# Reshaping a minibinder, swap by swap

The target is oxidized purine nucleoside triphosphate hydrolase from Actinomycetes.

Target sequence: MNLPLTCECLLTRTTEAGVTEMLIGLKKTGFGLGKHVMPGGKVEPGESLEDACAREVLEETGLVVDVDDLVPRGAVTFRFPTRPEWDVFVAIFACDRFEGEVAETDELAAQWYPVGAPPFERMWDDAKYWLPIVLAGHQLDAEITLNDDNETVADVRYANEYDGHDDA

Starting minibinder: MIDFTLDVSKNHPLYREWARIKAAYEAGEITPEEYDRQATNLLRRIEHHRRVYEQAGLPFPYRLVER

Structure prediction before any mutation:
Amino acid sequence: MNLPLTCECLLTRTTEAGVTEMLIGLKKTGFGLGKHVMPGGKVEPGESLEDACAREVLEETGLVVDVDDLVPRGAVTFRFPTRPEWDVFVAIFACDRFEGEVAETDELAAQWYPVGAPPFERMWDDAKYWLPIVLAGHQLDAEITLNDDNETVADVRYANEYDGHDDA
Amino acid sequence: MIDFTLDVSKNHPLYREWARIKAAYEAGEITPEEYDRQATNLLRRIEHHRRVYEQAGLPFPYRLVER
């Protein structure tokens, strides 16, 4: 059974001081309103995952990414037992090349955060179970089940323990 | 020794990684054993992304050509 498809992009930059930062924004509309999230959204008919990712980054942040600069980082499935219509498959990409400057949009108010200090308290509870894996350069292959509150994590299943991506 | 060709844009991250590994081998910077190790890891990552597309129910847009 196919789940709704979405994508998210871990955009990073390295400052002149050598600090690596990631782009996280306050969701201003829709599902997850009020949470801090990575740029992303639904895959539209006829799009590849990379096409959807680049489009959502542009729409939500104003940044232009080339689909050929998107690095696959796997996927995570979210399960909401009390709201199964919210179940979703999320393809994850990373990208450290982009053009333009971050702009606040109607959908997202994004800011740069040090990768060493993720704003977990402002994000969905699930982020602390998958974001560190992506930040480490590993392939994400997980299924995360939410509690009945649809906010906190009940269970995490990792199907793949790191396939050697970052060590080549 | 593993040898393969990626049928993707030369700017694609997977193509660039494959080209880097091959260039390092051709320059004598890594041994044949290290080349095979890195090429195998790259193939695993490509296969993982293909499975992501399979789970998404979408056609995989990349083409691998083994030689």

All structures and outcomes here are computational predictions about the binding interface, not measurements.

## 1. Tyr53Lys + Gln55Leu + Leu58Val

Together, Tyr53Lys + Gln55Leu + Leu58Val are predicted to destabilize the complex. Tyr53, in the binder's second helix, originally lies against target Ser48, Leu49 and Glu50, hydrogen bonding to Glu50 and the Leu49 backbone. Binder Gln55 touches target Phe89, and Leu58, in the following loop, meets target Leu5 and Leu49.

The candidate docks differently: Lys53 hydrogen bonds to target Gln139, Leu55 meets target Pro72, and Val58 has no lasting partner. The starting design stays.

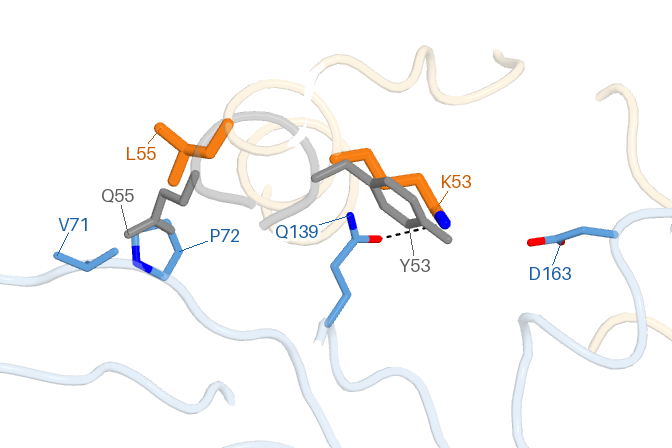
Tyr53Lys and Gln55Leu, with the old binder overlaid on the new pose, showing old side chains in gray, new ones in orange and target Val71, Pro72, Gln139 and Asp163 in blue. Each close-up shows one of several predicted models, with close polar atoms joined by dashes; a bond that most other predictions lack is treated as absent in the text.

## 2. Arg45Ala

Arg45Ala is expected to reduce affinity sharply. Arg45, in the second helix, rests against target His165. With only a methyl group there, the binder has no reliable predicted placement, which suggests that the long side chain's reach or charge matters.

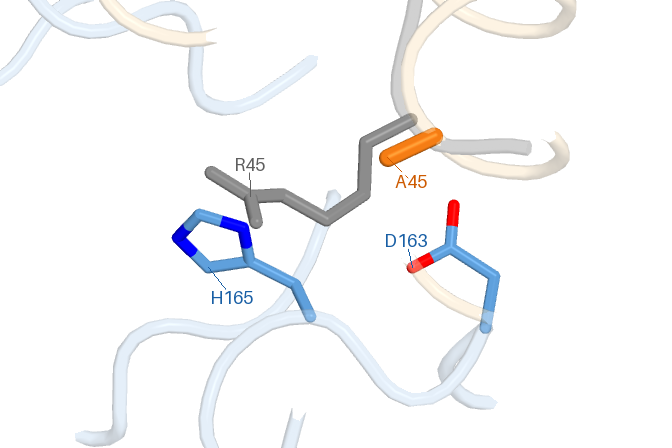
Arg45Ala overlaid on the earlier pose, beside target Asp163 and His165.

## 3. His48Asn + His49Met + Ala56Leu

The combination His48Asn + His49Met + Ala56Leu is predicted to destabilize the complex greatly. Along the second helix, His48 touches target Gln139, His49 hydrogen bonds to target Glu50 while contacting Pro72 and Phe93, and Ala56 nestles against target Leu5 and Phe89.

No convincing bound arrangement emerges after the swaps. Methionine cannot donate histidine's hydrogen bond, and leucine may crowd alanine's space, but neither effect is isolated.

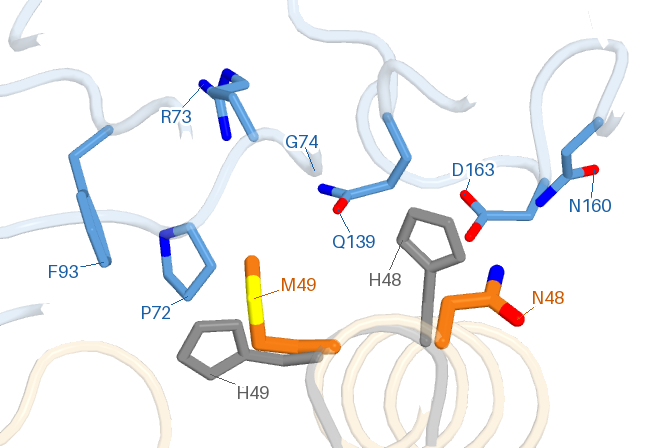
His49Met and His48Asn overlaid on the earlier pose, near target Pro72, Phe93 and Gln139.

## 4. Gln38Arg

Gln38Arg leaves expected affinity about the same. Gln38, in the second helix, touches Ala168 at the target's C-terminus, whereas arginine finds no consistent partner. That contact appears dispensable, and the swap is not kept.

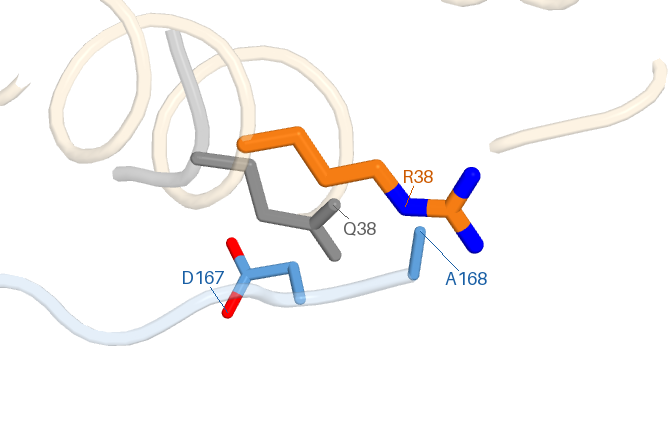
Gln38Arg beside target Asp167 and Ala168.

## 5. Tyr15Arg + Gln38Arg + Arg51Leu

Together, Tyr15Arg + Gln38Arg + Arg51Leu are predicted to stabilize the complex, making this the best design so far. Binder position 38 trades target Ala168 for Asp167, a plausible neighbor for a positive side chain.

Positions 15 and 51, in the binder's first and second helices, make no sustained target contact before or after. Since Gln38Arg alone changes little, the contacts do not fully explain the gain. All three swaps carry forward.

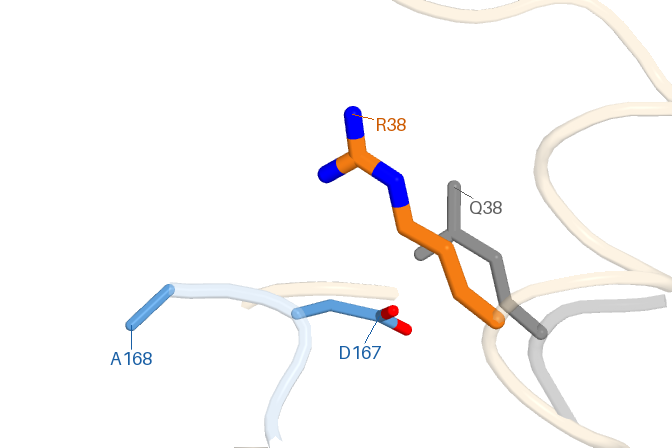
Gln38Arg in this candidate, with target Asp167 and Ala168.

## 6. Tyr53Leu

With Tyr53Leu, affinity is expected to be much reduced. The binder's tyrosine lies against target Leu49 and Glu50 and hydrogen bonds to both. Leucine remains hydrophobic but has neither ring nor hydroxyl, and the binder's placement becomes uncertain. A greasy side chain alone seems insufficient here.

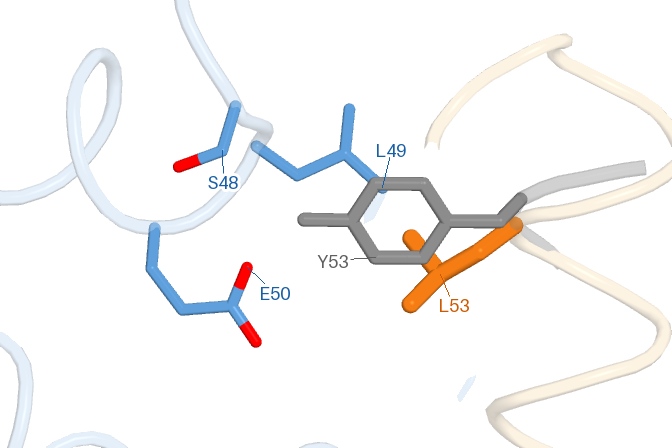
Tyr53Leu overlaid on the earlier pose, with target Ser48, Leu49 and Glu50.

## 7. Tyr53Thr

Tyr53Thr is predicted to destabilize the complex severely. Threonine only grazes target Leu49 and makes none of tyrosine's hydrogen bonds, probably because its hydroxyl sits too close to the binder's backbone. Elsewhere, binder Ser9 loses its hydrogen bond to target Asp68, and binder Arg44 leaves target Tyr162.

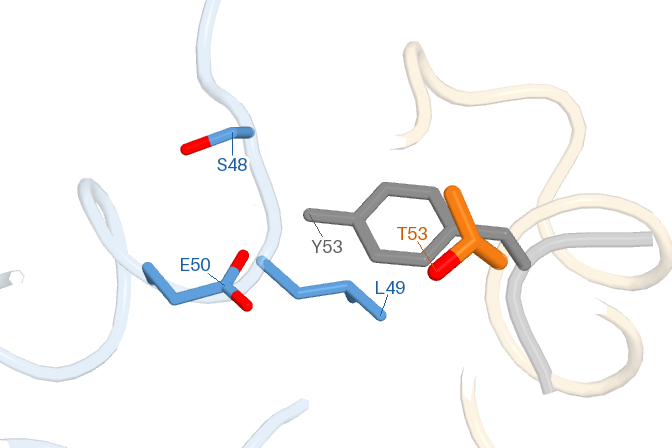
Tyr53Thr beside target Ser48, Leu49 and Glu50.

## 8. Tyr53Phe + Gln55Leu + Tyr62Phe

The swaps Tyr53Phe + Gln55Leu + Tyr62Phe are expected to reduce affinity greatly. Binder Tyr53 and the loop residue Tyr62 both hydrogen bond to target Glu50, while Gln55 leans on target Phe89. The candidate keeps both rings yet has no dependable docking position. The missing hydroxyls are a likely cause, though Leu55 may contribute.

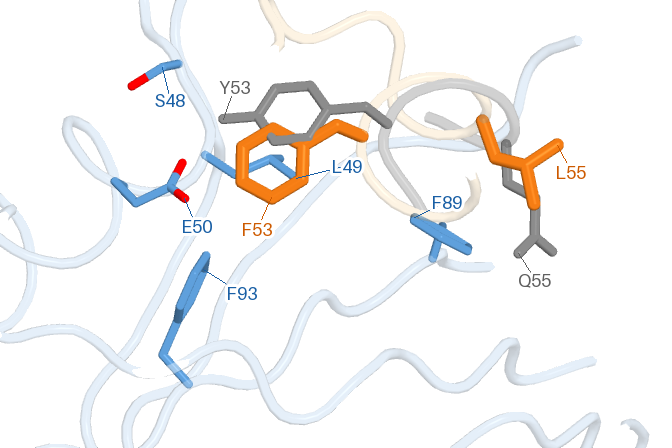
Tyr53Phe and Gln55Leu overlaid on the earlier pose, near target Leu49, Glu50 and Phe89.

## 9. His12Pro + Arg38Gln + Gln55Glu

Predicted stability is essentially unchanged by His12Pro + Arg38Gln + Gln55Glu, and the swaps are not kept. Binder loop position 12 gives up faint contacts with target Asp68 and Leu70, and position 38 releases target Asp167. Glu55 still lies against target Phe89, perhaps because it shares glutamine's shape.

Nearby contacts reshuffle. Binder Asn11 meets target Asp68 as Ser9 loses its hydrogen bond there, and binder Pro13 moves from target Asp69 and Val71 to Pro72.

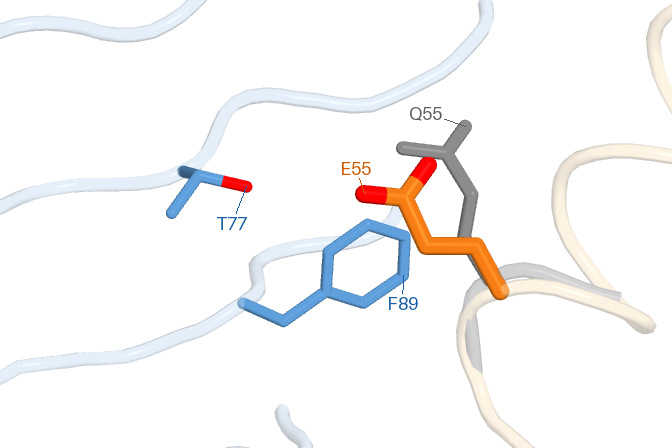
Gln55Glu with target Thr77 and Phe89.

## 10. Arg16Lys + Leu58Asn + Tyr62Phe

Arg16Lys + Leu58Asn + Tyr62Phe is predicted to destabilize the complex strongly, leaving no trustworthy binding geometry. Lysine keeps the charge of first-helix Arg16 but may not reproduce its salt bridge with target Asp69. Asparagine puts a polar group where Leu58 meets target Leu5 and Leu49, and Phe62 cannot hydrogen bond to target Glu50. Any of these could be responsible.

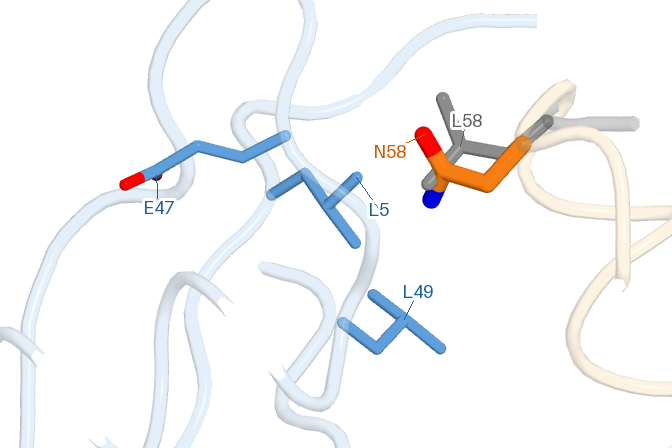
Leu58Asn overlaid on the earlier pose, with target Leu5, Glu47 and Leu49.

## 11. Asn11Met + Leu58Met + Tyr62Phe

For Asn11Met + Leu58Met + Tyr62Phe, the expectation is greatly reduced affinity. Binder loop residue Asn11 only brushes target Asp68, and Met58 preserves the hydrophobic character that faces target Leu5 and Leu49. Even so, the docking is unresolved. Every candidate with Tyr62Phe fares badly, pointing to the hydrogen bond with target Glu50, although that swap is never made alone.

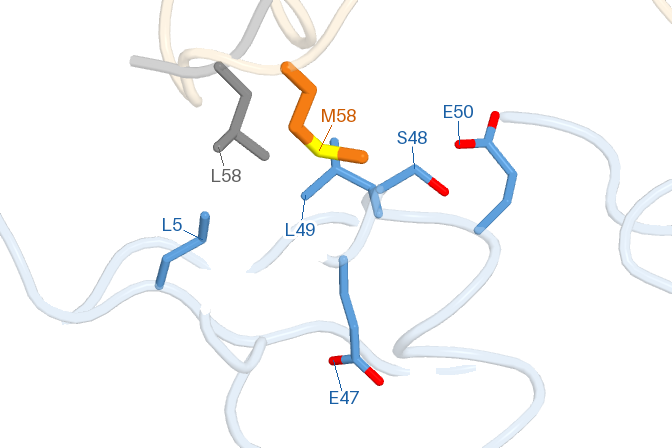
Leu58Met overlaid on the earlier pose, near target Leu5, Leu49 and Glu50.

## 12. Arg44His + His49Tyr + Tyr53Phe

Combining Arg44His + His49Tyr + Tyr53Phe is predicted to destabilize the complex severely, with no clear bound arrangement. All three sit in the second helix. His44 shortens a side chain that reaches target Tyr162, Tyr49 adds bulk where histidine fits against target Glu50, Pro72 and Phe93, and Phe53 lacks tyrosine's hydroxyl. Disrupted hydrogen bonding around target Glu50 is a plausible explanation.

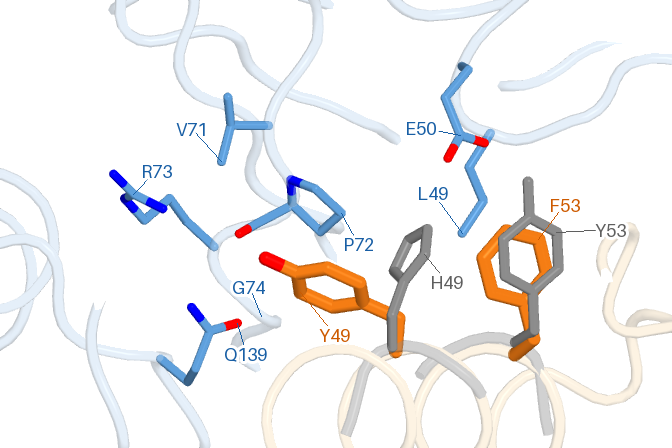
His49Tyr and Tyr53Phe overlaid on the earlier pose, near target Leu49, Glu50 and Pro72.

## 13. Val52Trp

Val52Trp is expected to reduce affinity steeply. Val52, in the second helix, sits against Gly74, Ala75 and Phe89 on the target's strands. Tiny residues such as glycine and alanine let a helix approach closely, so tryptophan probably has too little room. The candidate cannot be placed reliably.

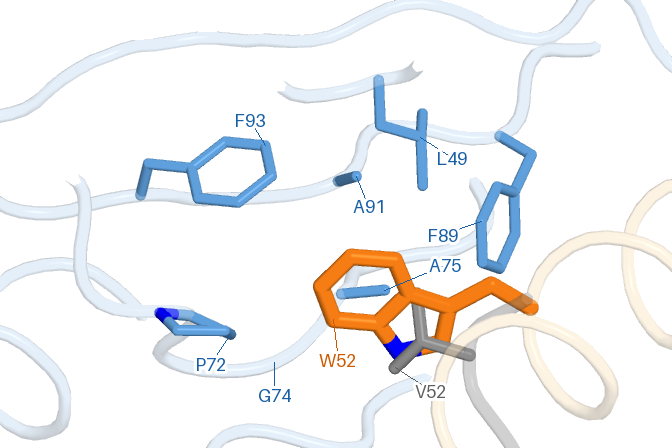
Val52Trp among target Gly74, Ala75, Phe89 and Phe93.

## 14. Val52Ser

With Val52Ser, the complex is predicted to be greatly destabilized, and the docking is again uncertain. Serine is small enough to fit, but it is polar and offers less surface to target Gly74, Ala75 and Phe89. This site appears to need both modest size and hydrophobicity.

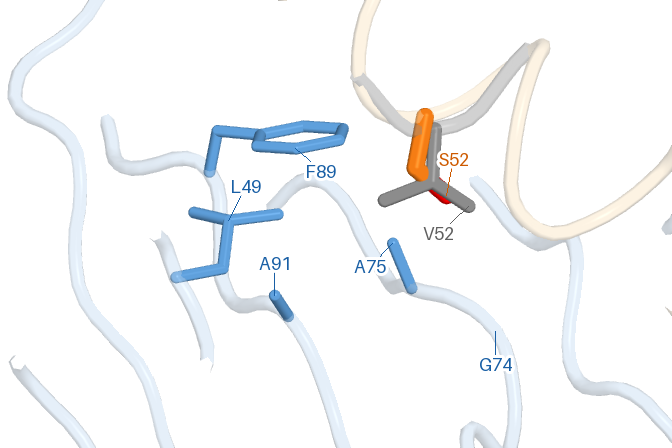
Val52Ser overlaid on the earlier pose, with target Gly74, Ala75 and Phe89.

## 15. Leu14Phe

Leu14Phe is expected to enhance affinity. Leu14, in the first helix, hardly reaches target Pro72, while phenylalanine settles against it. Aromatic faces pair well with proline rings, which likely explains the gain. The swap joins the best design so far.

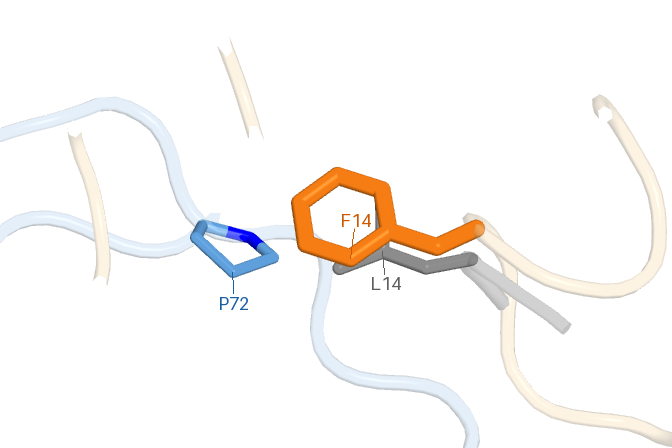
Leu14Phe beside target Pro72.

## 16. His12Tyr + Val52Pro + Gln55Glu

Together, His12Tyr + Val52Pro + Gln55Glu are predicted to destabilize the complex strongly, and no credible placement emerges. Binder His12 only skims target Asp68, and Glu55 keeps the contact with target Phe89 in candidate 9. Suspicion therefore falls on Pro52, which could distort the helix where it meets target Gly74 and Ala75, though its effect is not isolated.

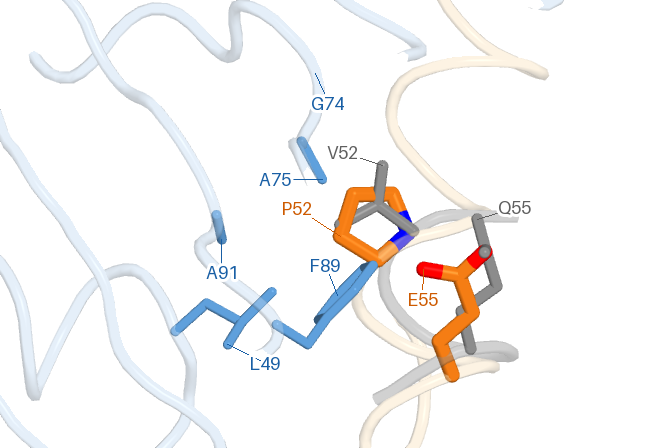
Val52Pro and Gln55Glu overlaid on the earlier pose, near target Gly74, Ala75 and Phe89.

## 17. Pro13Val

Pro13Val is predicted to stabilize the complex and is carried forward. Pro13, at the start of the first helix, touches target Asp69 and Val71. Valine keeps the Val71 contact and adds a backbone-to-backbone hydrogen bond with target Asp68, plausibly because it has the amide hydrogen that proline lacks.

Binder His12 also settles against target Asp68. The gain comes despite binder Arg45 now lying near the similarly charged target Arg73.

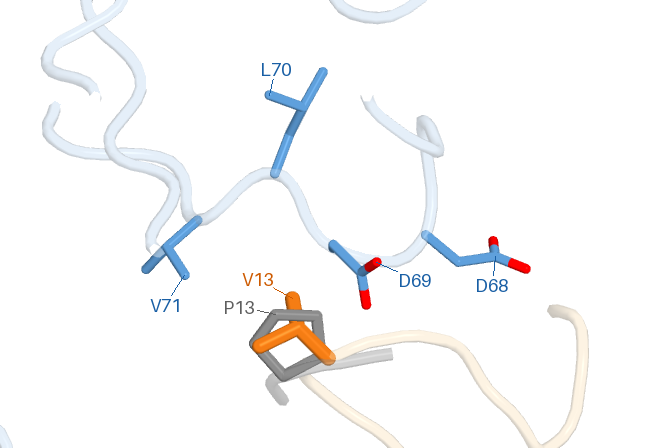
Pro13Val with target Asp68, Asp69, Leu70 and Val71.

## 18. His12Leu + Val13Ser + Phe14Leu

His12Leu + Val13Ser + Phe14Leu is expected to reduce affinity sharply. Leu12 only grazes target Glu50 and Asp68, while Leu14 still contacts target Pro72. Ser13 keeps the backbone bond to target Asp68 but trades the Val71 contact for a hydrogen bond to the Leu70 backbone.

Binder Ser9 loses its bond to target Asp68. New contacts, including a salt bridge from binder Lys10 to target Asp51, do not compensate, suggesting that close packing here matters more than extra polar links.

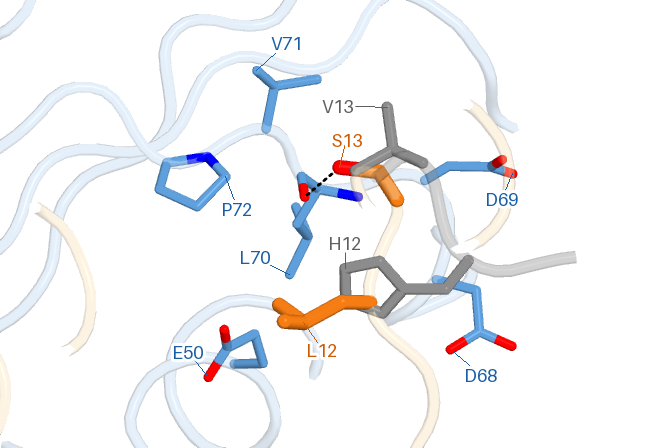
Val13Ser and His12Leu near target Glu50, Asp68, Leu70 and Val71.

## 19. Arg44Ala

Arg44Ala makes little difference to predicted stability and is not kept. In the best design so far, this second-helix arginine has no persistent target contact, and alanine makes none either. Binder Arg45 no longer sits close to target Arg73, with no evident benefit.

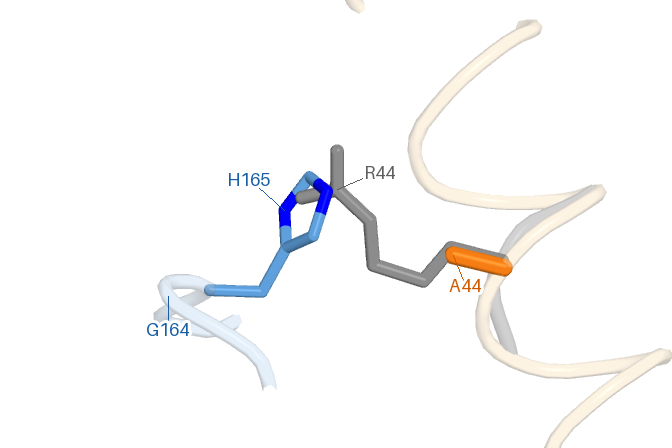
Arg44Ala near target Gly164 and His165.

## The overall best design

Candidate 17 is the overall best: MIDFTLDVSKNHVFRREWARIKAAYEAGEITPEEYDRRATNLLRRIEHHRLVYEQAGLPFPYRLVER

It carries Pro13Val + Leu14Phe + Tyr15Arg + Gln38Arg + Arg51Leu, which together are expected to enhance affinity greatly over the start. Its interface is predicted with confidence. In this model, target Asp167 forms a salt bridge with binder Arg37, while Arg38 has no steady partner.

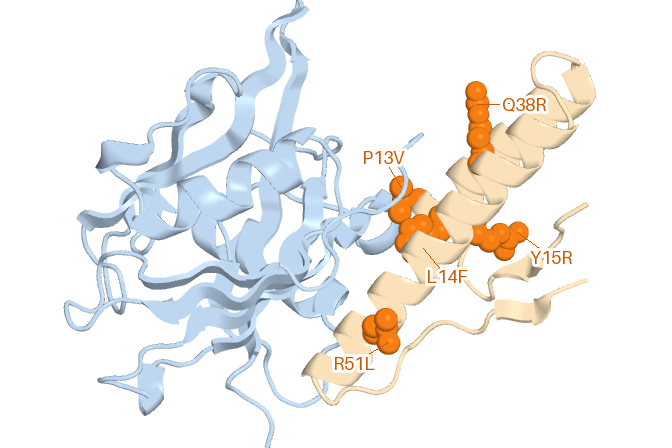
The whole final complex, with the target in pale blue, the binder in pale orange and side chains that differ from the start as orange spheres.

## What this target wants from a binder

The predictions favor an interface built around the binder's second helix. Single swaps make the clearest case for a compact hydrophobic Val52 against the target's strands, a Tyr53 whose ring and hydroxyl reach target Leu49 and Glu50, and a long Arg45. Combined swaps suggest keeping binder His49 and Tyr62 as hydrogen bond partners for target Glu50, a small Ala56 and hydrophobic Leu58 near target Leu5, and Arg16 opposite target Asp69.

On the first helix, they favor valine at position 13, bonding through its backbone to target Asp68 while touching Val71, and an aromatic ring at position 14 against target Pro72. Binder positions 38 and 44 look more forgiving. The predictions argue against bulky or polar replacements at position 52, probably proline there too, trimming Arg45 to alanine, and removing the groups that hydrogen bond to target Glu50.